# Minibinder design against a Gemmiger NADAR family protein

The target was a NADAR family protein from Gemmiger, possibly a single domain of it.

Target sequence: MSKVQITAFTGEYYFLSNYCTCPITIDGLTYRSAEAAFQAAKCSDPIDRAAFCTVPPNVAKAIGRKIKLRDGWEKERDGIMADIIHAKFSQNPGFAQALIDTDDAELIEGNTWNDNYWGMCGCTRCRSEGTKGLNKLGKILMAERARLQAATPAVTEEG

Starting binder sequence: NREEERRLYAVFELFRRRHGVSFARNLKDAVIRVIRERGKFFSDEALYTAQLSVEFLEDILRKA

Backbone model:
């Protein structure tokens, strides 16, 4: 009954957004955002992946829309996103604490650009058609939150 | 800053060299689309970088 929903990754919750600036190192490459890391993972060639390390998330998304997808992308993209989110919050302690501090709130990546795979689109058309977003990013974030909460050192406080 | 801008230009030229002029043109159109769809939510710096990206791709395409 008291469960809060965070439905927009903006303002104080921007750190949940894949567009948030934060260093994320995966396989020796340091990206400036989860979005850049995700779009880079579409590339089969490491030369193309490395180019994403210096681009902002909006440019990364544009490149990713046009790059040829590596074999197996559809099967692997959920796991790839989960690995990126794990790296993001394992490597950035301030964001890890902020994620822990969302307690048990439901995390929903709300959007208005028809992304019902990673988030939930709240545009008028999606609402009127009853379209339910899968919110896979939100689910990945809540799983990472649970991991961090279970790993929180509580020995001195619990006893 | 100018070093970050040079790096961004080099990324676009890398993709033009590796994937062709057609890809660079399509990429310019994709950046314009991202600005249209989400630009009002960008910080001033992010919007500037996106607009600069269009300018860089136009320059690359003109010289190609």
């Amino acid at each position: 009954m008291s469960k809060v929903q965070i439905t927009a990754f903006t303002g104080e919750y921007y750190f949940l957004s894949n567009y948030c600036t934060c260093p994320i190192t995966i396989d020796g490459l340091t990206y400036r955002s989860a979005e850049a890391a995700f779009q880079a993972a579409k590339c089969s060639d490491p030369i193309d992946r490395a180019a994403f390390c210096t681009v902002p998330p909006n440019v990364a998304k544009a490149i990713g829309r046009k790059i040829k997808l590596r074999d197996g992308w559809e099967k692997e993209r959920d796991g790839i996103m989960a690995d990126i989110i794990h790296a993001k919050f394992s490597q950035n302690p301030g964001f890890a604490q902020a994620l822990i501090d969302t307690d048990d709130a439901e995390l929903i990546e709300g959007n208005t650009w028809n992304d019902n795979y990673w988030g939930m689109c709240g545009c008028t058309r999606c609402r009127s058609e009853g379209t339910k977003g899968l919110n896979k990013l939100g689910k990945i974030l809540m799983a990472e939150r649970a991991r961090l909460q279970a790993a929180t050192p509580a020995v001195t406080e619990e006893g | 800053n100018r070093e970050e801008e040079r790096r961004l230009y080099a990324v676009f030229e890398l993709f033009r060299r590796r994937h062709g002029v057609s890809f660079a043109r399509n990429l310019k159109d994709a950046v314009i689309r991202v600005i249209r769809e989400r630009g009002k939510f960008f910080s001033d710096e992010a919007l500037y970088t996106a607009q600069l990206s269009v300018e860089f791709l136009e320059d690359i395409l003109r010289k190609a």

Every binder–target structure here was modeled, and every binding outcome is a prediction from those models, not a measurement.

## Binder helices 1 and 2

The first mutant carried F23Q in helix 2, where the binder's phenylalanine lay against target K66 and I67. Predicted binding was much weaker than for the starting design, which remained the current lead. The mutant could not be placed reliably on the target. Glutamine probably made a poor substitute for a ring covering an isoleucine and the nonpolar stem of a lysine.

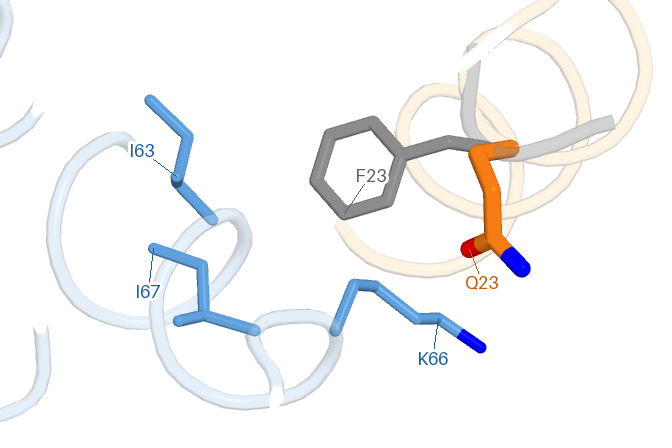
F23Q beside target I63, K66 and I67, with the old side chain gray, the new one orange and target residues blue. In every panel, a dashed line is a polar contact in that particular model; the text goes by what most predictions agree on, which may be fewer bonds.

V11I and R38A came together. Binder V11 touched target A51 and V55, while binder R38 hydrogen-bonded to target Y19, rested against Y19 and W113, and sat near the like-charged K61. The pair was predicted to be very damaging. I11 kept only V55, A38 had no stable partner, and binder V34 lost target N58. Stripping away the long side chain at 38 may have been costly, but neither mutation was tested alone.

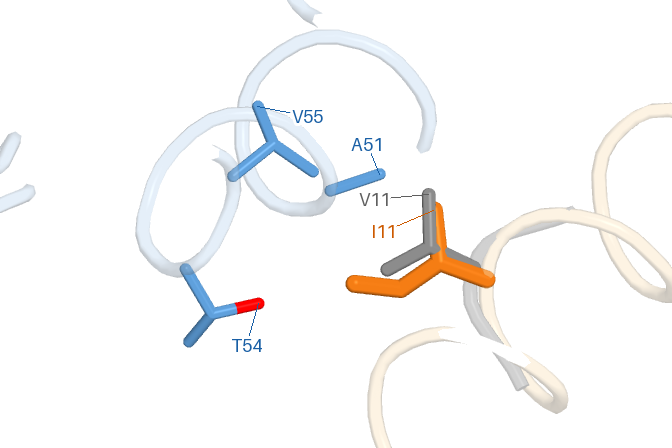
V11I with target A51, T54 and V55.

R7M replaced a helix 1 arginine that sat close to another positive charge, target R32. Predicted binding was weaker. The methionine removed that pairing and touched target T54, so the contacts did not explain the decline.

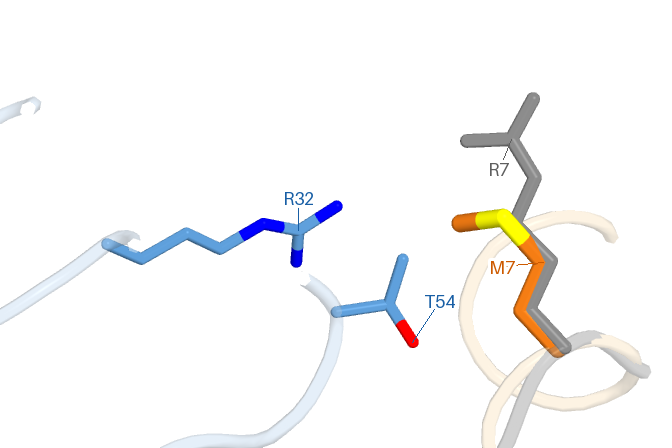
R7M with target R32 and T54.

## The far end of helix 2 and other edge positions

The next mutant combined V34L and K40R. Binder V34 contacted target N58 and A62, and binder K40 had no consistent contact. Predicted binding was stronger, and the current lead took on both mutations. L34 touched only N58, R40 stayed off the target, and binder R33 no longer leaned on target R65. A better fit for leucine, or less crowding of positive charges, might have helped, although the two mutations' effects could not be separated.

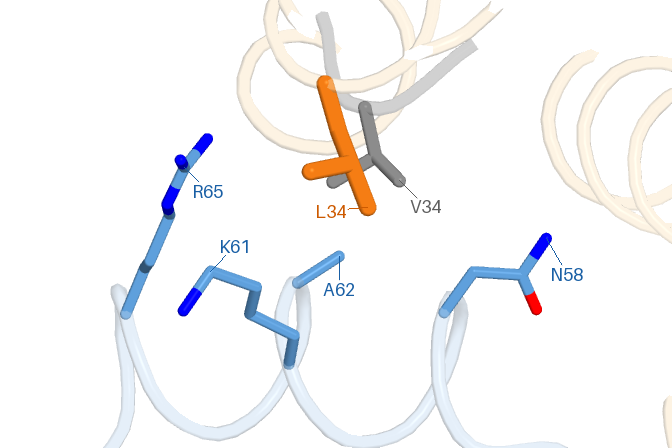
V34L with target N58, K61, A62 and R65.

E3R reversed the charge of a helix 1 residue with no lasting target contact. The change was predicted to be tolerated, and the current lead was kept. The arginine found no partner either, which likely explained the indifference.

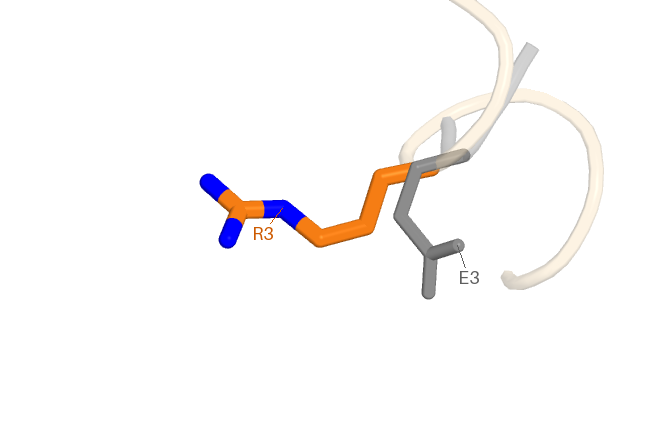
E3R, with no target residue near enough to draw.

In helix 3, S53A removed the hydroxyl from a serine that only grazed target V59. The mutation was predicted to be damaging. Alanine grazed V59 too, but binder F42 lost its contact with target N58. The serine may have helped position this part of the binder, though its own contacts offered little explanation.

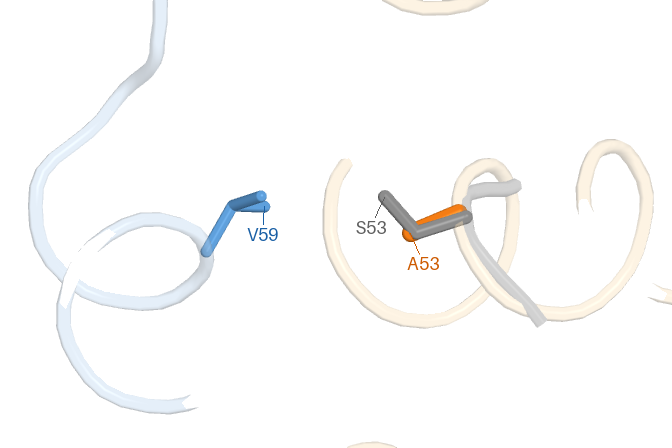
S53A with target V59.

R38E reversed a charge in helix 2. In the current lead, this arginine touched target W113 and lay near target K61. The reversal was predicted to be advantageous and was carried forward with V34L and K40R. E38 still rested on W113 and formed salt bridges with target K61 and R65. The likely reason was that attraction had replaced repulsion at a basic patch, with no loss of the tryptophan contact.

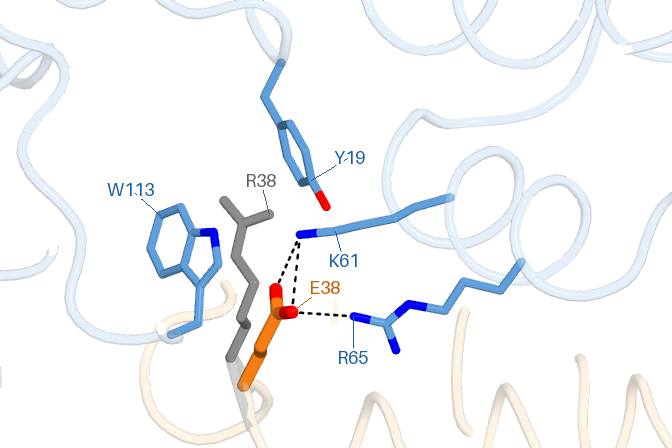
R38E with target Y19, K61, R65 and W113.

## Helix 1, from target R32 to D48

E4Y put an aromatic ring in place of the binder glutamate that formed a salt bridge with target R32. Predicted binding came out weaker. The tyrosine lay against target R32 and T54 and hydrogen-bonded to the T54 backbone, while binder L8 reached target V55. These additions apparently did not make up for the lost charge pair.

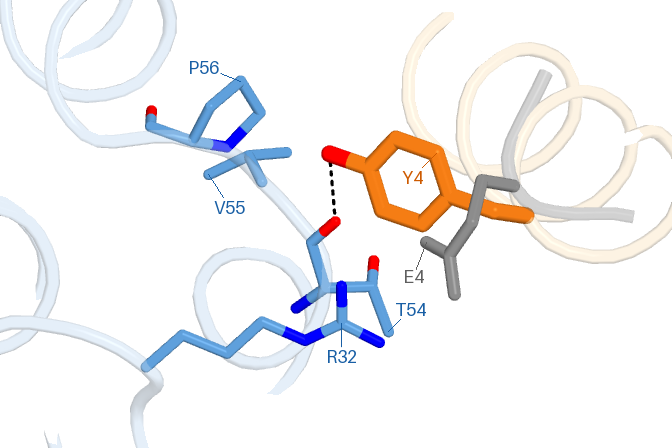
E4Y with target R32, T54, V55 and P56.

R7E was paired with T49V. Binder R7 was near target R32, and binder T49, in helix 3, sat on target P56. Predicted binding was essentially unchanged, so neither mutation was adopted. E7 formed a salt bridge with R32 and touched target T54, V49 stayed on P56, and binder H19 lost target I67. A second acid may have offered little when binder E4 already paired with R32.

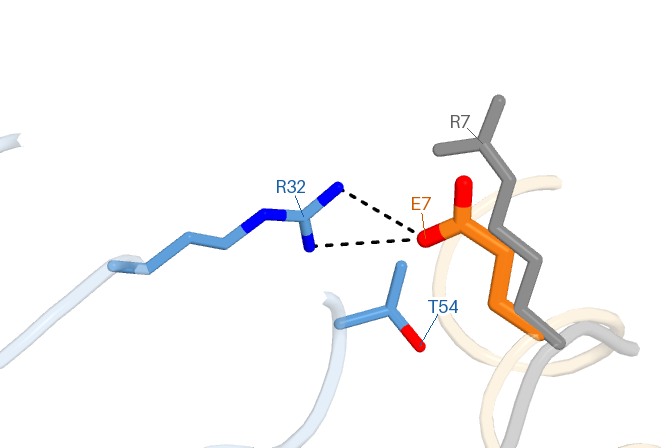
R7E with target R32 and T54.

F12L and L14Y changed two helix 1 residues: F12, which rested on target V59, and L14, which brushed target I47 and A51. Together they were predicted to be tolerated, and the current lead stayed in place. L12 only skimmed V59, whereas Y14 contacted target I47, D48 and A51 and hydrogen-bonded to both the side chain and backbone of D48. Binder A30, L34 and F42 gained target A62, K61 and Y19, respectively. However, binder F15 lost target D48 and I67, and binder R18 lost target I47. Gains and losses seem to have balanced.

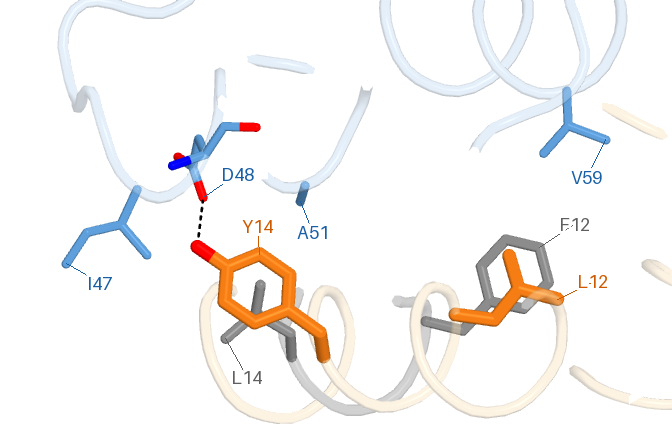
L14Y and F12L with target I47, D48, A51 and V59.

R7E was then tried alone, again replacing the binder arginine beside target R32. It made no appreciable difference to predicted binding and was not kept. The salt bridge to R32 and the contact with target T54 reappeared, but binder H19 lost target I67 and binder E38 lost target W113. Those losses may have offset the new charge pair.

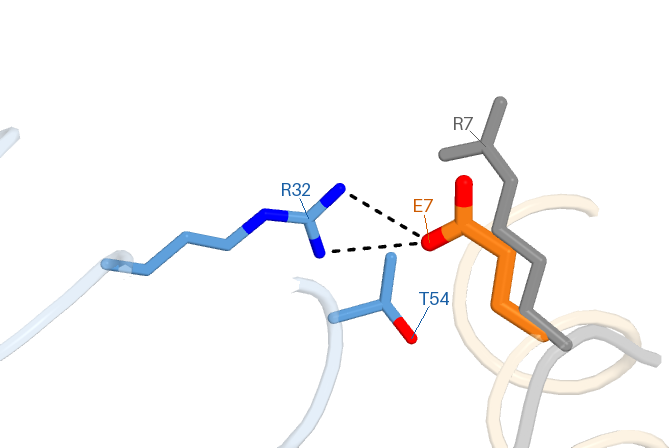
R7E as a single mutation, with target R32 and T54.

Another mutant joined F15I with R18K. Binder F15 nestled among target D48, A51, F52, I63 and I67, and binder R18 formed salt bridges with target D45 and D48 while touching I47. Predicted binding was far weaker, and the modeling gave no trustworthy arrangement of the complex. Isoleucine may have filled the ring's space poorly, or lysine may have failed to span both aspartates as arginine's broad charged group did.

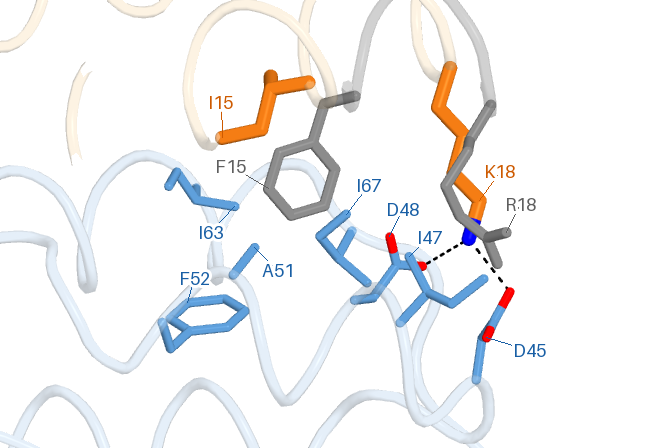
F15I and R18K with target D45, I47, D48, A51, F52, I63 and I67.

F15Y added a hydroxyl to that same binder ring, and E37N replaced a helix 2 glutamate that was now in only faint contact with target R65. The combination was predicted to be severely damaging. Y15 hydrogen-bonded to the target D48 backbone and kept the ring's other neighbors except F52. N37 made no stable contact, and binder L14 settled against target I47. The hydroxyl may have suited the largely nonpolar pocket badly, but losing an acid near R65 could also have mattered.

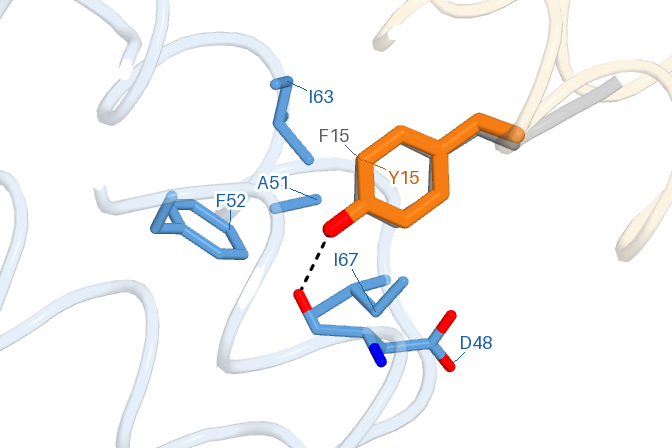
F15Y with target D48, A51, F52, I63 and I67.

## Contacts across the three helices

T49V, this time alone, swapped a hydroxyl for a methyl group on the binder residue touching target P56. Predicted binding held steady, and the current lead kept its threonine. The similarly shaped valine made the same contact, suggesting that the hydroxyl contributed little.

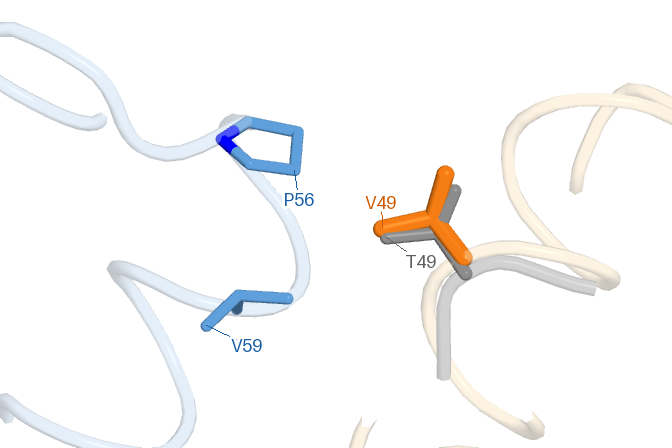
T49V with target P56 and V59.

R18H and N26W altered the binder arginine that engaged target D45, D48 and I47, and the helix 2 asparagine lying against target K66. Predicted binding became much weaker. No dependable bound structure emerged. Histidine, shorter and usually uncharged, probably could not sustain the salt bridges, although the bulky tryptophan might also have interfered.

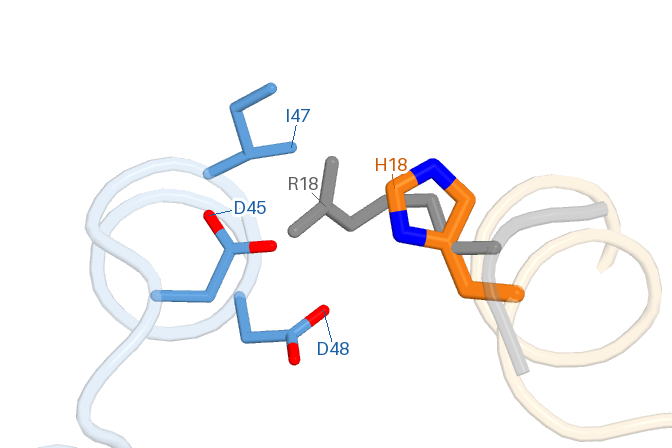
R18H with target D45, I47 and D48.

E3R was revisited in the current lead, where binder E3 still had no regular partner on the target. Once more it was predicted to be tolerated and was not adopted. R3 likewise stayed clear of the target, as expected for a position outside the interface.

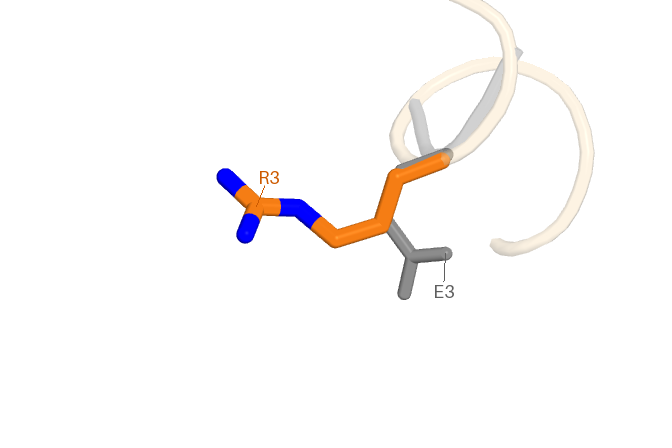
E3R, with no target residue within drawing range.

L34S and E38Q were introduced together in helix 2. Binder L34 touched target N58, and binder E38 paired with target K61 and R65 and rested on W113. This mutant was predicted to be very damaging. S34 lost steady contact, and Q38 made no salt bridges and only brushed W113. Binder F42 also lost target N58, and binder R33 came near the like-charged target K66. Reduced packing and lost charge attraction could each have contributed.

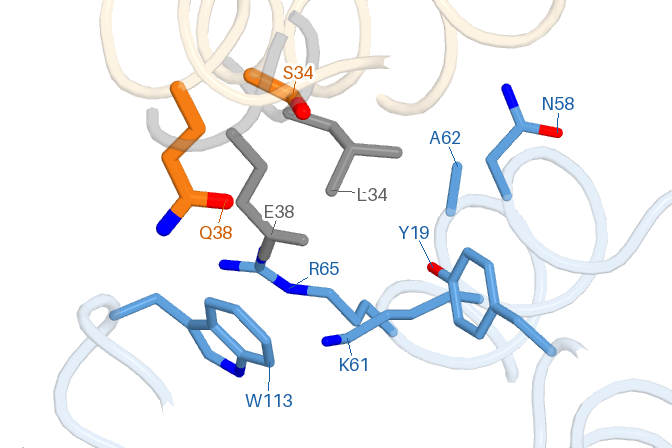
E38Q and L34S with target Y19, N58, K61, A62, R65 and W113.

## The resulting design

The best design carried V34L, R38E and K40R. Its predicted binding was far stronger than that of the starting binder, and its interface was modeled with confidence.

Final binder sequence: NREEERRLYAVFELFRRRHGVSFARNLKDAVIRLIREEGRFFSDEALYTAQLSVEFLEDILRKA

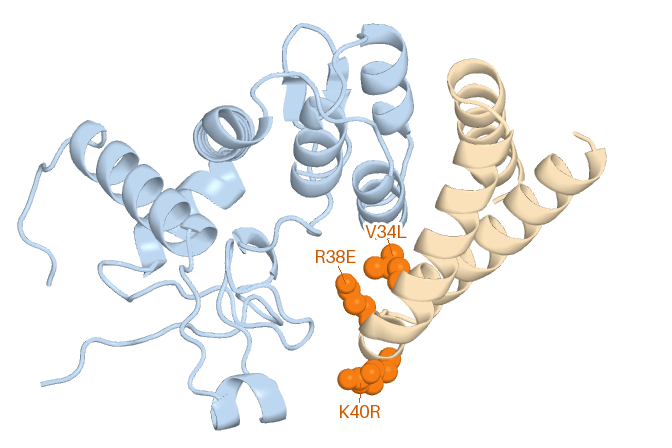
The whole final complex, with the target pale blue, the binder pale orange and side chains that differ from the start as orange spheres.

## What this target wants from a binder

The predictions favored a nonpolar center, with binder F15 among target A51, F52, I63 and I67, and binder F23 over target K66 and I67. Around it they favored matched charges: an acid at binder position 4 for target R32, arginine at 18 for target D45 and D48, and glutamate at 38 for target K61 and R65. Leucine at binder position 34, against target N58, and serine at 53 also appeared worth keeping. The evidence for positions 15, 18 and 34 came only from double mutants.

The predictions argued against glutamine at binder position 23, a positive charge facing target K61, methionine at 7, and trading the salt bridge at 4 for aromatic contacts. They left room for either charge at binder positions 3 and 7, and for threonine or valine at 49. Extra contacts alone were no guarantee of stronger predicted binding, particularly when existing ones were lost.